An exposed β-strand poses two chemical problems for a binder: its backbone needs hydrogen-bond partners, and its side chains, here a mix of greasy and charged groups, need compatible neighbours. The target was an adenine methyltransferase from Eubacteriales, possibly a single domain of it, and the binder was a 78-residue miniprotein. All structures and binding outcomes described here were computed, and none was measured.

Target sequence: MSTEKSRMHIEERRIFRYTRADAWEYTISQVDVMEGVEKGNVRCLYFNTPGMHADTIVDSCFLTVSQECIDQIRNVMLNHLDICRYDKIEFPAVLDGFINTFEFAPDKSFSNIITVFNISAFRDGANVAIFGNPPYKGKAVLNLFDEISNILLVHGVSPKYLALDSSASV

Starting binder: MATKYEVKDVKLSNGKELEDVEVEYEVDEDTGNEIYTFEFDAEDDESKTYEIELIVVQYNKKGKPIDISIFKLTLKLN

Computed backbone of the complex, before any changes:
């Protein structure tokens, strides 16, 4: 019987995170895009957070992706840095629904987090003028996410982790 | 600001749990890359290859969880 310890070394950097939470933060879906040395990983979590702690994983997905995939996602963000820099998106005064959070960190010199309440309200055909918000900022972030989401879908991320609101559960 | 990293949950492909899993975290100041080092005891059993799922929680200095990450590692024993 061996008692020697095993050791694993992981060097990576998160370039993008998408989080969807219900307004009461009981259920959270999270997608992380991680750049490693010569390849990347996409990690998806769906978990319940009773109270203030994340302690129950309901479902997860792990994908190893090529550097090309990572470069595609980075380039989407780099081509839209003006959108990635948005400080504040106007809040529709909806007390329930979903909180959509986006972390954009295409390189080590830039990192920004944008939280948009109920971002699906900015989709085409939705009432994007709810409460007098400037609809182009929320719409621009949504369009940026759609580009990243399409890349992730092509690489096998289940749509449930990329949904903006209630999604088909597993 | 001091942060603390804790391995919250460990699952093996054979259904057992590892209890002695340590994590060290650092940032390479030159590249900005995050470096996680996991250290754990592996027990002999029928399988020499394990898939290990780890949940790592980062806490701020007030003890509030501020980040959650999940890792999936393949460990090979000889």
């Amino acid at each position: 019987m061996s008692t020697e310890k095993s050791r694993m070394h992981i060097e990576e950097r998160r370039i993008f995170r998408y989080t969807r939470a219900d307004a009461w933060e009981y259920t959270i879906s999270q997608v992380d895009v991680m750049e490693g040395v010569e390849k990347g990983n996409v990690r998806c979590l769906y978990f319940n957070t009773p109270g203030m702690h994340a302690d129950t994983i309901v479902d997860s997905c792990f994908l190893t992706v090529s550097q090309e995939c990572i470069d595609q996602i980075r380039n989407v963000m780099l081509n839209h840095l003006d959108i990635c820099r948005y400080d504040k998106i106007e809040f529709p005064a909806v007390l329930d629904g979903f909180i959509n959070t986006f972390e954009f960190a295409p390189d080590k010199s830039f990192s920004n987090i944008i939280t948009v309440f109920n971002i699906s309200a900015f989709r085409d055909g939705a009432n994007v003028a709810i409460f007098g918000n400037p609809p182009y900022k929320g719409k621009a972030v949504l369009n940026l996410f759609d580009e990243i989401s399409n890349i992730l879908l092509v690489h096998g991320v289940s749509p449930k982790y990329l949904a903006l609101d209630s999604s088909a559960s597993v | 600001m001091a942060t603390k990293y804790e391995v919250k949950d460990v699952k093996l492909s054979n259904g057992k749990e590892l209890e002695d899993v340590e994590v060290e975290y650092e940032v390479d100041e030159d590249t900005g890359n995050e470096i996680y080092t996991f250290e754990f005891d592996a027990e002999d059993d029928e399988s020499k290859t394990y898939e290990i799922e780890l949940i790592v929680v980062q806490y701020n200095k007030k003890g509030k969880p501020i980040d959650i990450s999940i890792f999936k590692l393949t460990l090979k024993l000889n």

The binder's third strand paired with the target's backbone from Ser6 to Glu12. Its fifth strand lay against the target's hydrophobic Met8, Ile10, Leu45, Phe47 and Phe62, bordered by arginines.

Round 1 tried S69W on the fifth strand, where the serine had no steady contact with the target. The swap was predicted to be severely damaging. No reliable bound arrangement emerged, perhaps because the indole was too large for this spot.

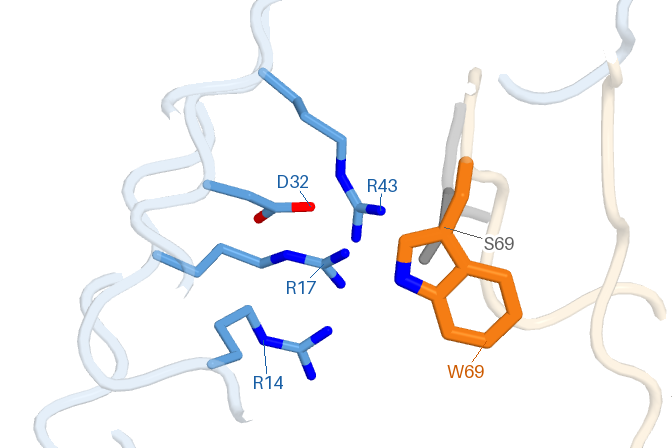
S69W is shown near target Arg14, Arg17 and Arg43, with the old side chain gray, the new one orange and target residues blue. Here and below, any dashes link polar atoms that lie close in one sampled model; the text follows the consensus of the predictions, so the two can differ.

In round 2, F40D replaced a third-strand phenylalanine that paired with the backbone of target Ser6 and rested against Ser6 and Met8. The prediction was of heavy damage, with no dependable placement of the binder. Aspartate could still offer backbone hydrogen bonds, so the loss of nonpolar packing was a likelier cause.

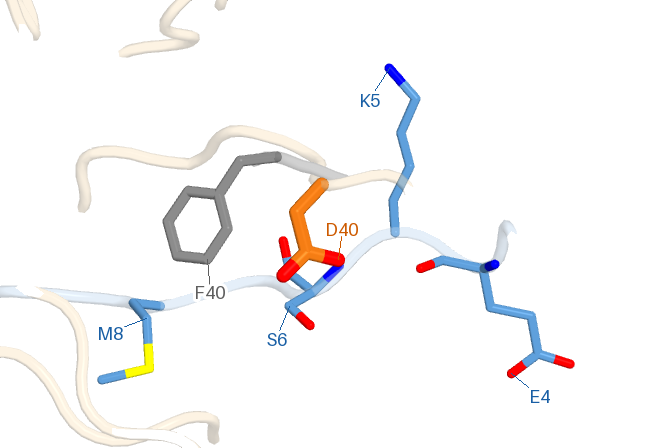
F40D is overlaid on the earlier pose beside target Lys5, Ser6 and Met8.

Round 3 made I35Y on the same strand, where isoleucine leaned on target Glu11. This was predicted to be very damaging, and the complex became uncertain. A β-branched side chain may have suited the paired strand better than a projecting ring.

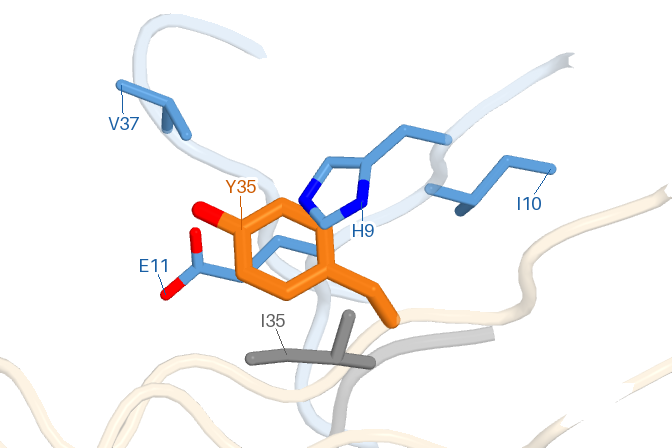
I35Y is superimposed on the earlier pose near target His9, Ile10 and Glu11.

Round 4 exchanged that same neighbour of target Glu11 through I35W. The swap was predicted to be damaging, and again no trustworthy complex formed. The larger tryptophan cost less than tyrosine, so shape probably mattered more than size alone.

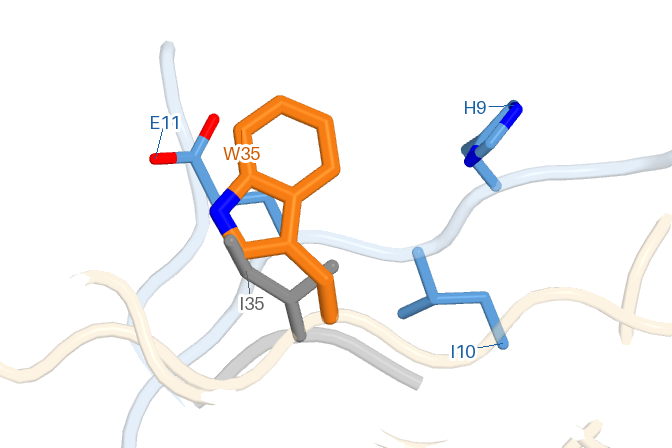
I35W appears with target His9, Ile10 and Glu11.

Round 5 returned to the binder's Ser69, which lacked a steady partner, with S69I. It was predicted to be advantageous and became the best design so far. Isoleucine only grazed target Arg43, while the binder's Ile70 gained packing against target Ile57. Unlike tryptophan, a compact β-branched residue may have steadied the strand without crowding it.

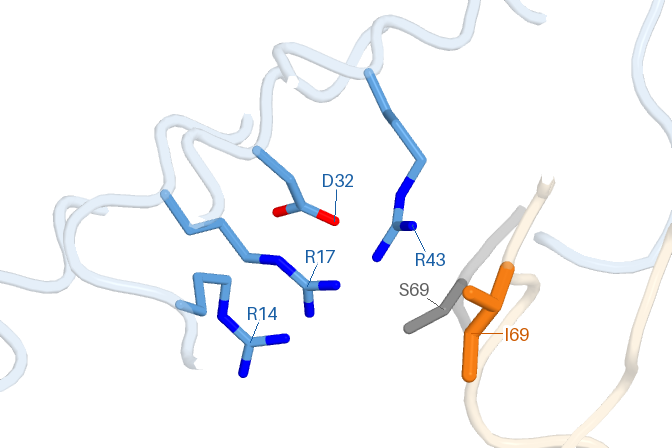
S69I appears near target Arg14, Arg17 and Arg43.

With S69I carried forward, round 6 tested T37D, at a third-strand threonine that hydrogen-bonded to target His9 and lay against it. The computed effect was damaging. The hydrogen bond survived but that packing went, although the binder's Phe38 gained contact with target Met8. Aspartate's poor fit to β-strands may have contributed.

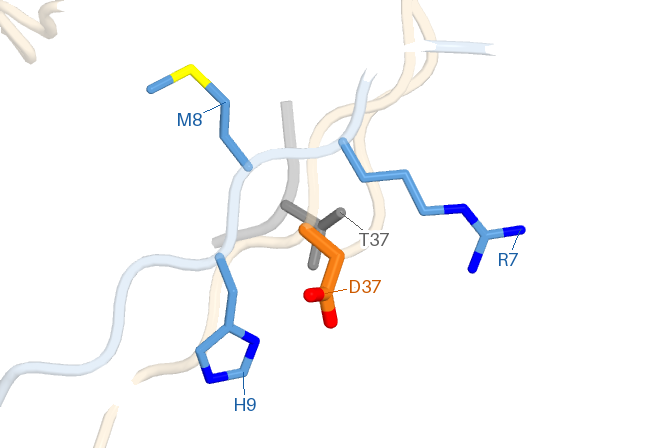
T37D is drawn with target Arg7, Met8 and His9.

Round 7 made V56A in the fourth strand, at a valine with no lasting target contact. The swap was predicted to be highly damaging and left no credible bound pose. The valine plausibly supported the binder's own fold, on which any interface depends.

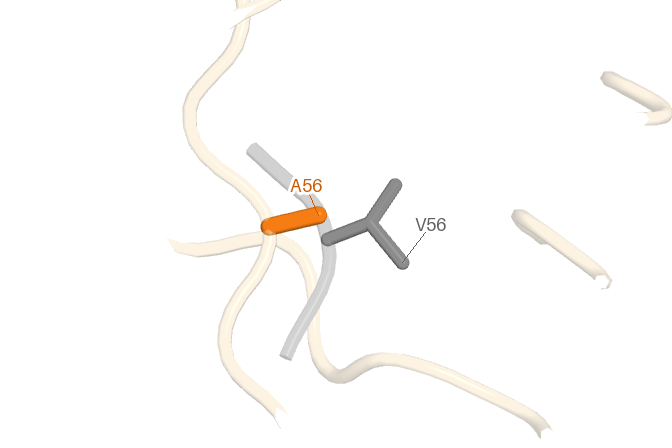
V56A is shown with no target residue near enough to draw.

In round 8, N33D altered a third-strand asparagine that touched and hydrogen-bonded to target Glu11. Severe damage was predicted, and the binder could not be placed reliably. Aspartate has nearly the same shape, but it replaced a hydrogen-bond donor with a negative charge that probably repelled the glutamate.

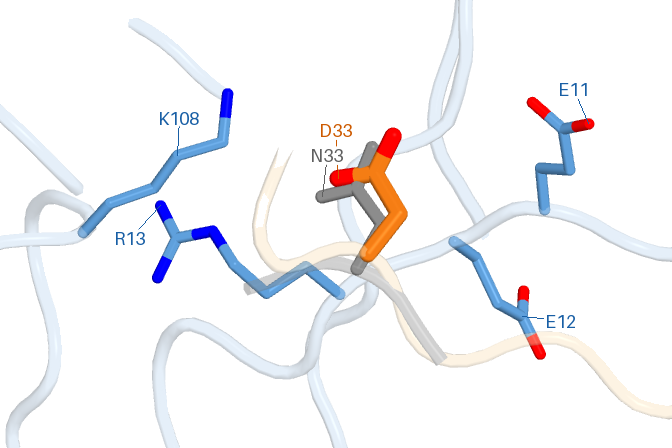
N33D sits among target Glu11, Glu12, Arg13 and Lys108.

Round 9 tried D67I, at a fifth-strand aspartate that formed a salt bridge with target Arg17. It was predicted to be strongly damaging. No convincing complex remained, consistent with a hydrocarbon leaving the arginine without its counter-charge.

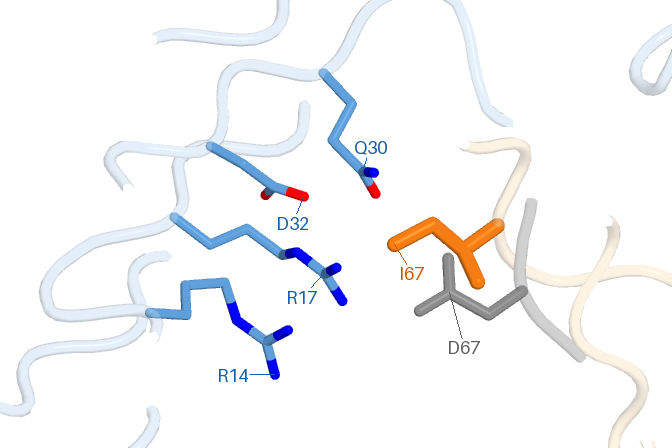
D67I is shown with target Arg14, Arg17 and Gln30.

Round 10 replaced the same partner of target Arg17 through D67G. This swap was predicted to be damaging. Glycine merely brushed target Arg17, Gln30 and Met52, and the binder's Ile70 lost target Ile57. However, binder Gln58 gained a hydrogen bond to target Arg17, binder Ile68 a backbone bond to target Gln30, and binder Asp41 a contact with target Thr3. These may explain why losing the salt bridge cost less here than with isoleucine.

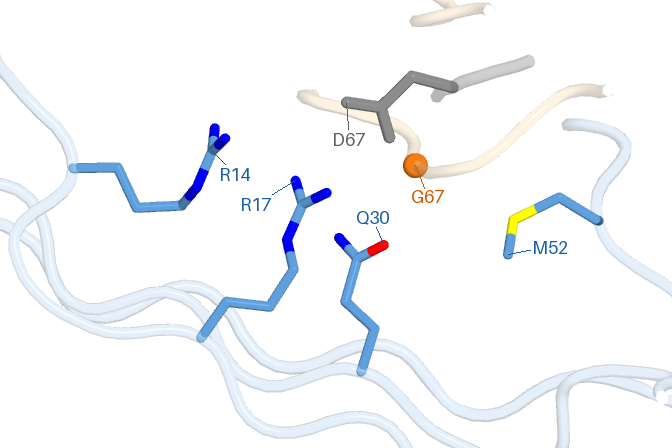
D67G is shown with target Arg17, Gln30 and Met52.

Round 11 applied T37E to the threonine that touched and hydrogen-bonded to target His9. The predicted outcome was damaging. Glutamate kept both interactions, so the contacts did not explain it. Since both acids fared poorly, added negative charge or lost β-branching was a plausible common cause.

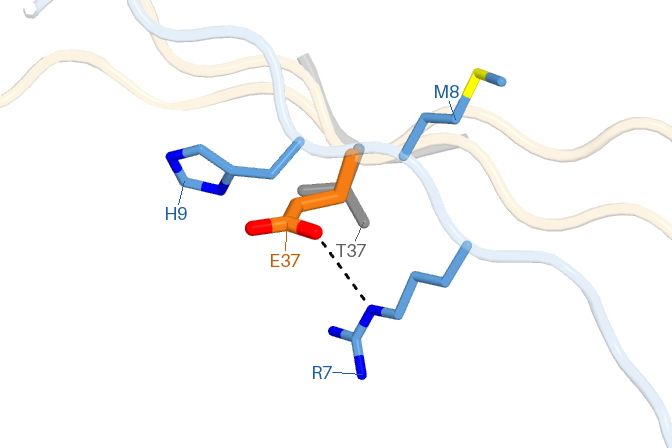
T37E lies beside target Arg7, Met8 and His9.

In round 12, T74V changed a fifth-strand threonine that skimmed target Met8. The swap was predicted to be tolerated, making no real difference, and was not kept. Valine touched Met8 just as lightly, while the binder's Ile70 lost target Ile57. The hydroxyl apparently mattered little.

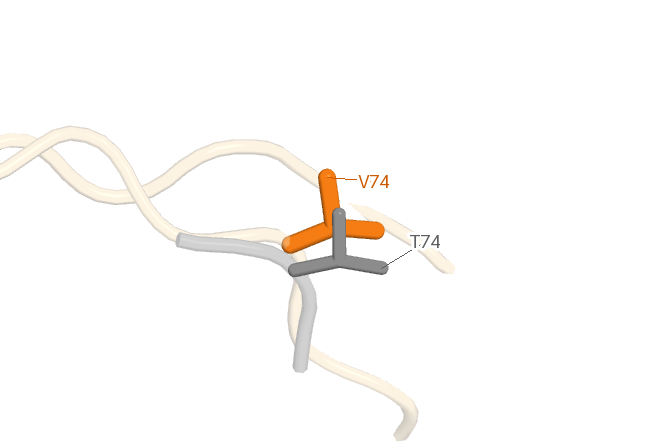
T74V appears without target residues, none being close enough to draw.

Round 13 made D41S in a loop, where the aspartate formed a salt bridge with target Lys5. It was predicted to be damaging. Serine scarcely reached the lysine, suggesting that a short neutral group could not replace the charge pair.

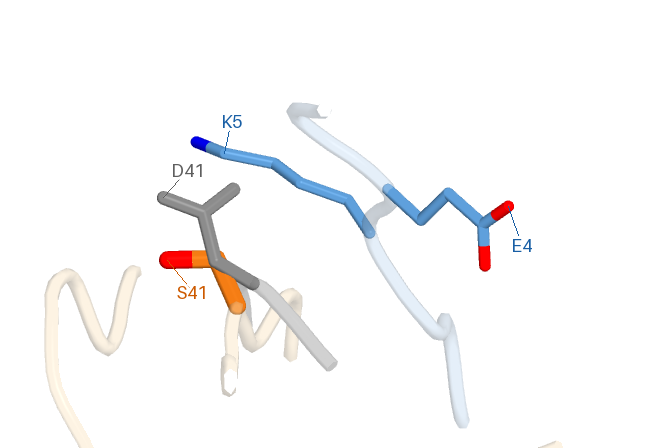
D41S is drawn beside target Glu4 and Lys5.

Round 14 introduced L73D, at a fifth-strand leucine that rested on target Met8 and Ile10. Predicted to be advantageous, it joined S69I in the best design so far. Aspartate kept only the Met8 contact, and the surroundings shifted. The binder's Phe38 moved from target Ile10 to Met8, binder Leu54 reached Met8 as binder Leu75 left it, and binder Asn78 gained a backbone hydrogen bond to target Ser6. The salt bridge from binder Asp41 to target Lys5 disappeared. A carboxylate is an unlikely partner for methionine, so the benefit probably came from this repacking.

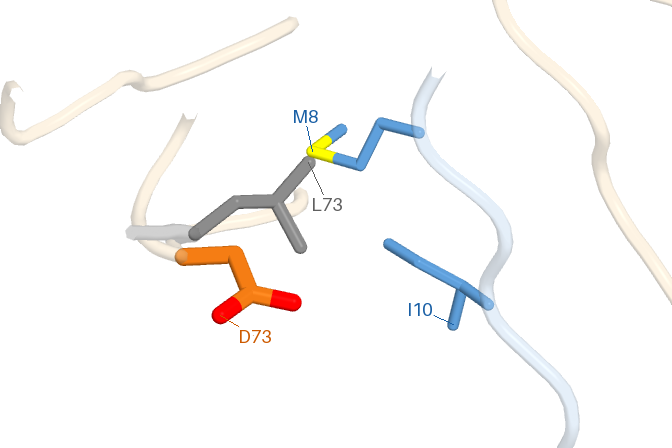
L73D is shown with target Met8 and Ile10.

Round 15 tested I66V, at a fifth-strand isoleucine in faint contact with target Met52. The swap was predicted to be severely damaging. Valine held no steady target contact, but so small a loss did not explain so large an effect.

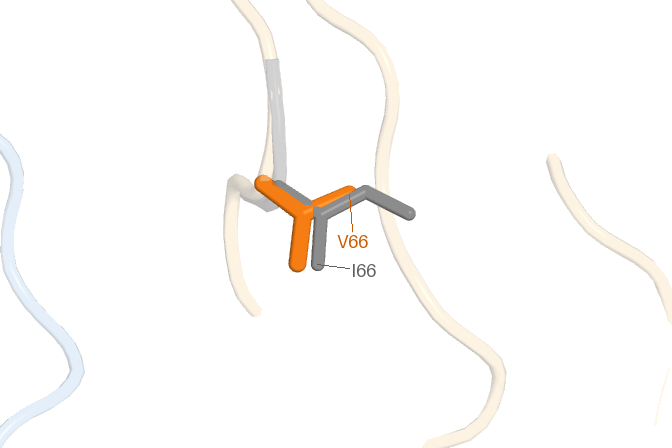
I66V is shown with the old binder laid onto the new pose and no target residue within drawing range.

In round 16, L54I reshaped the fourth-strand leucine that now lay against target Met8. It was predicted to be advantageous and was added to the best design so far. Isoleucine retained that contact, while the binder's Ile70 traded packing on target Phe62 for Arg43. Branching nearer the backbone may have favored the strand while preserving a greasy surface.

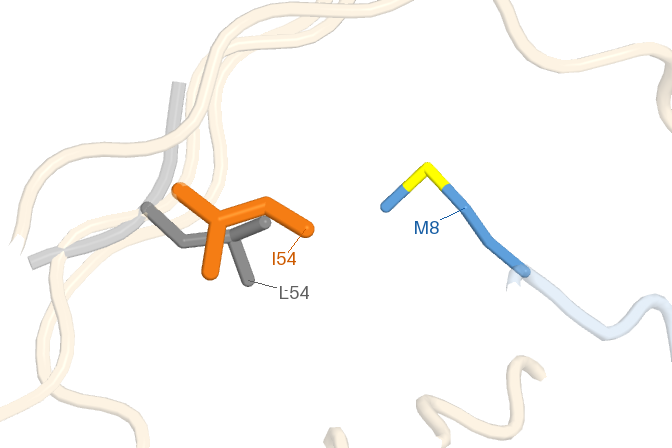
L54I appears next to target Met8.

Round 17 tried F38W, where the third-strand phenylalanine met target Met8 through both backbone pairing and packing. The modelled effect was very damaging, with no well-defined complex. The larger ring probably overcrowded the cluster around the methionine.

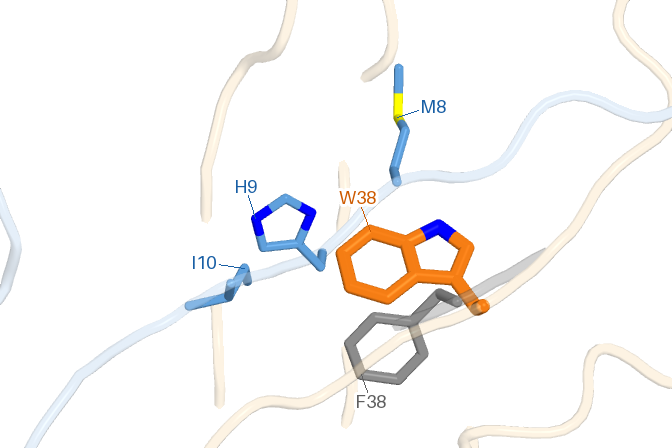
F38W is drawn with target Met8, His9 and Ile10.

Round 18 made I68W, at a fifth-strand isoleucine nestled against target Leu45, Phe47 and His53. This was predicted to be highly damaging, and no reliable pose was found. The patch apparently suited a compact hydrophobe but lacked room for an indole.

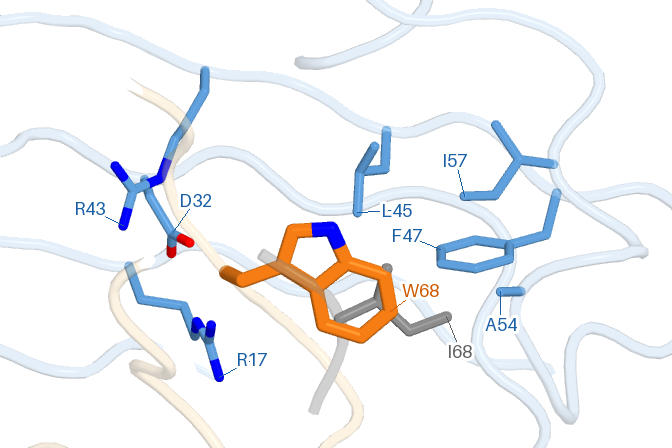
I68W is overlaid on the earlier pose near target Leu45, Phe47, Ala54 and Ile57.

The best design overall combined S69I, L73D and L54I. Together they were predicted to be strongly advantageous over the start, with a confidently modelled interface.

Final binder: MATKYEVKDVKLSNGKELEDVEVEYEVDEDTGNEIYTFEFDAEDDESKTYEIEIIVVQYNKKGKPIDIIIFKDTLKLN

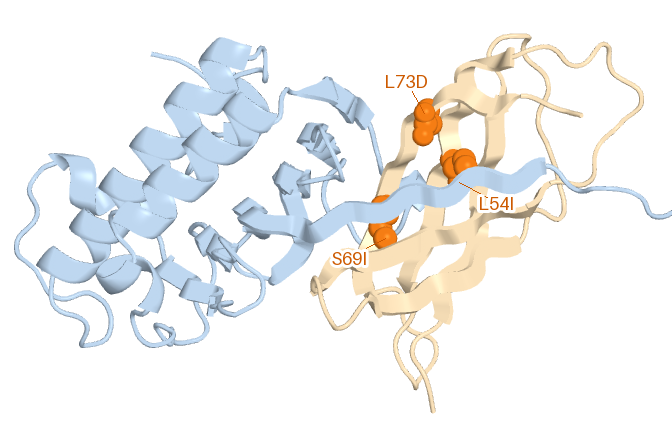
The whole final complex shows the target in pale blue and the binder in pale orange, with side chains changed from the start as orange spheres.

The predictions favored a binder whose Glu34, Tyr36, Phe38 and Phe40 paired with the target's backbone, and whose Phe38, Phe40, Ile52 and Ile54 surrounded target Met8, with aspartate preferred to leucine nearby at binder position 73. On the fifth strand they favored compact hydrophobes: Ile68 and Ile70 on the patch around target Leu45, and isoleucine at binder positions 66 and 69 despite little direct contact. The preferred polar partners were the binder's Asn33 for target Glu11, Thr37 for target His9, Asp41 near target Lys5 and Asp67 for target Arg17. On the binder, the predictions argued against aromatics at 35, tryptophan at 38, 68 or 69, acids at 33, 37 or 40, and trimming Val56 or Ile66.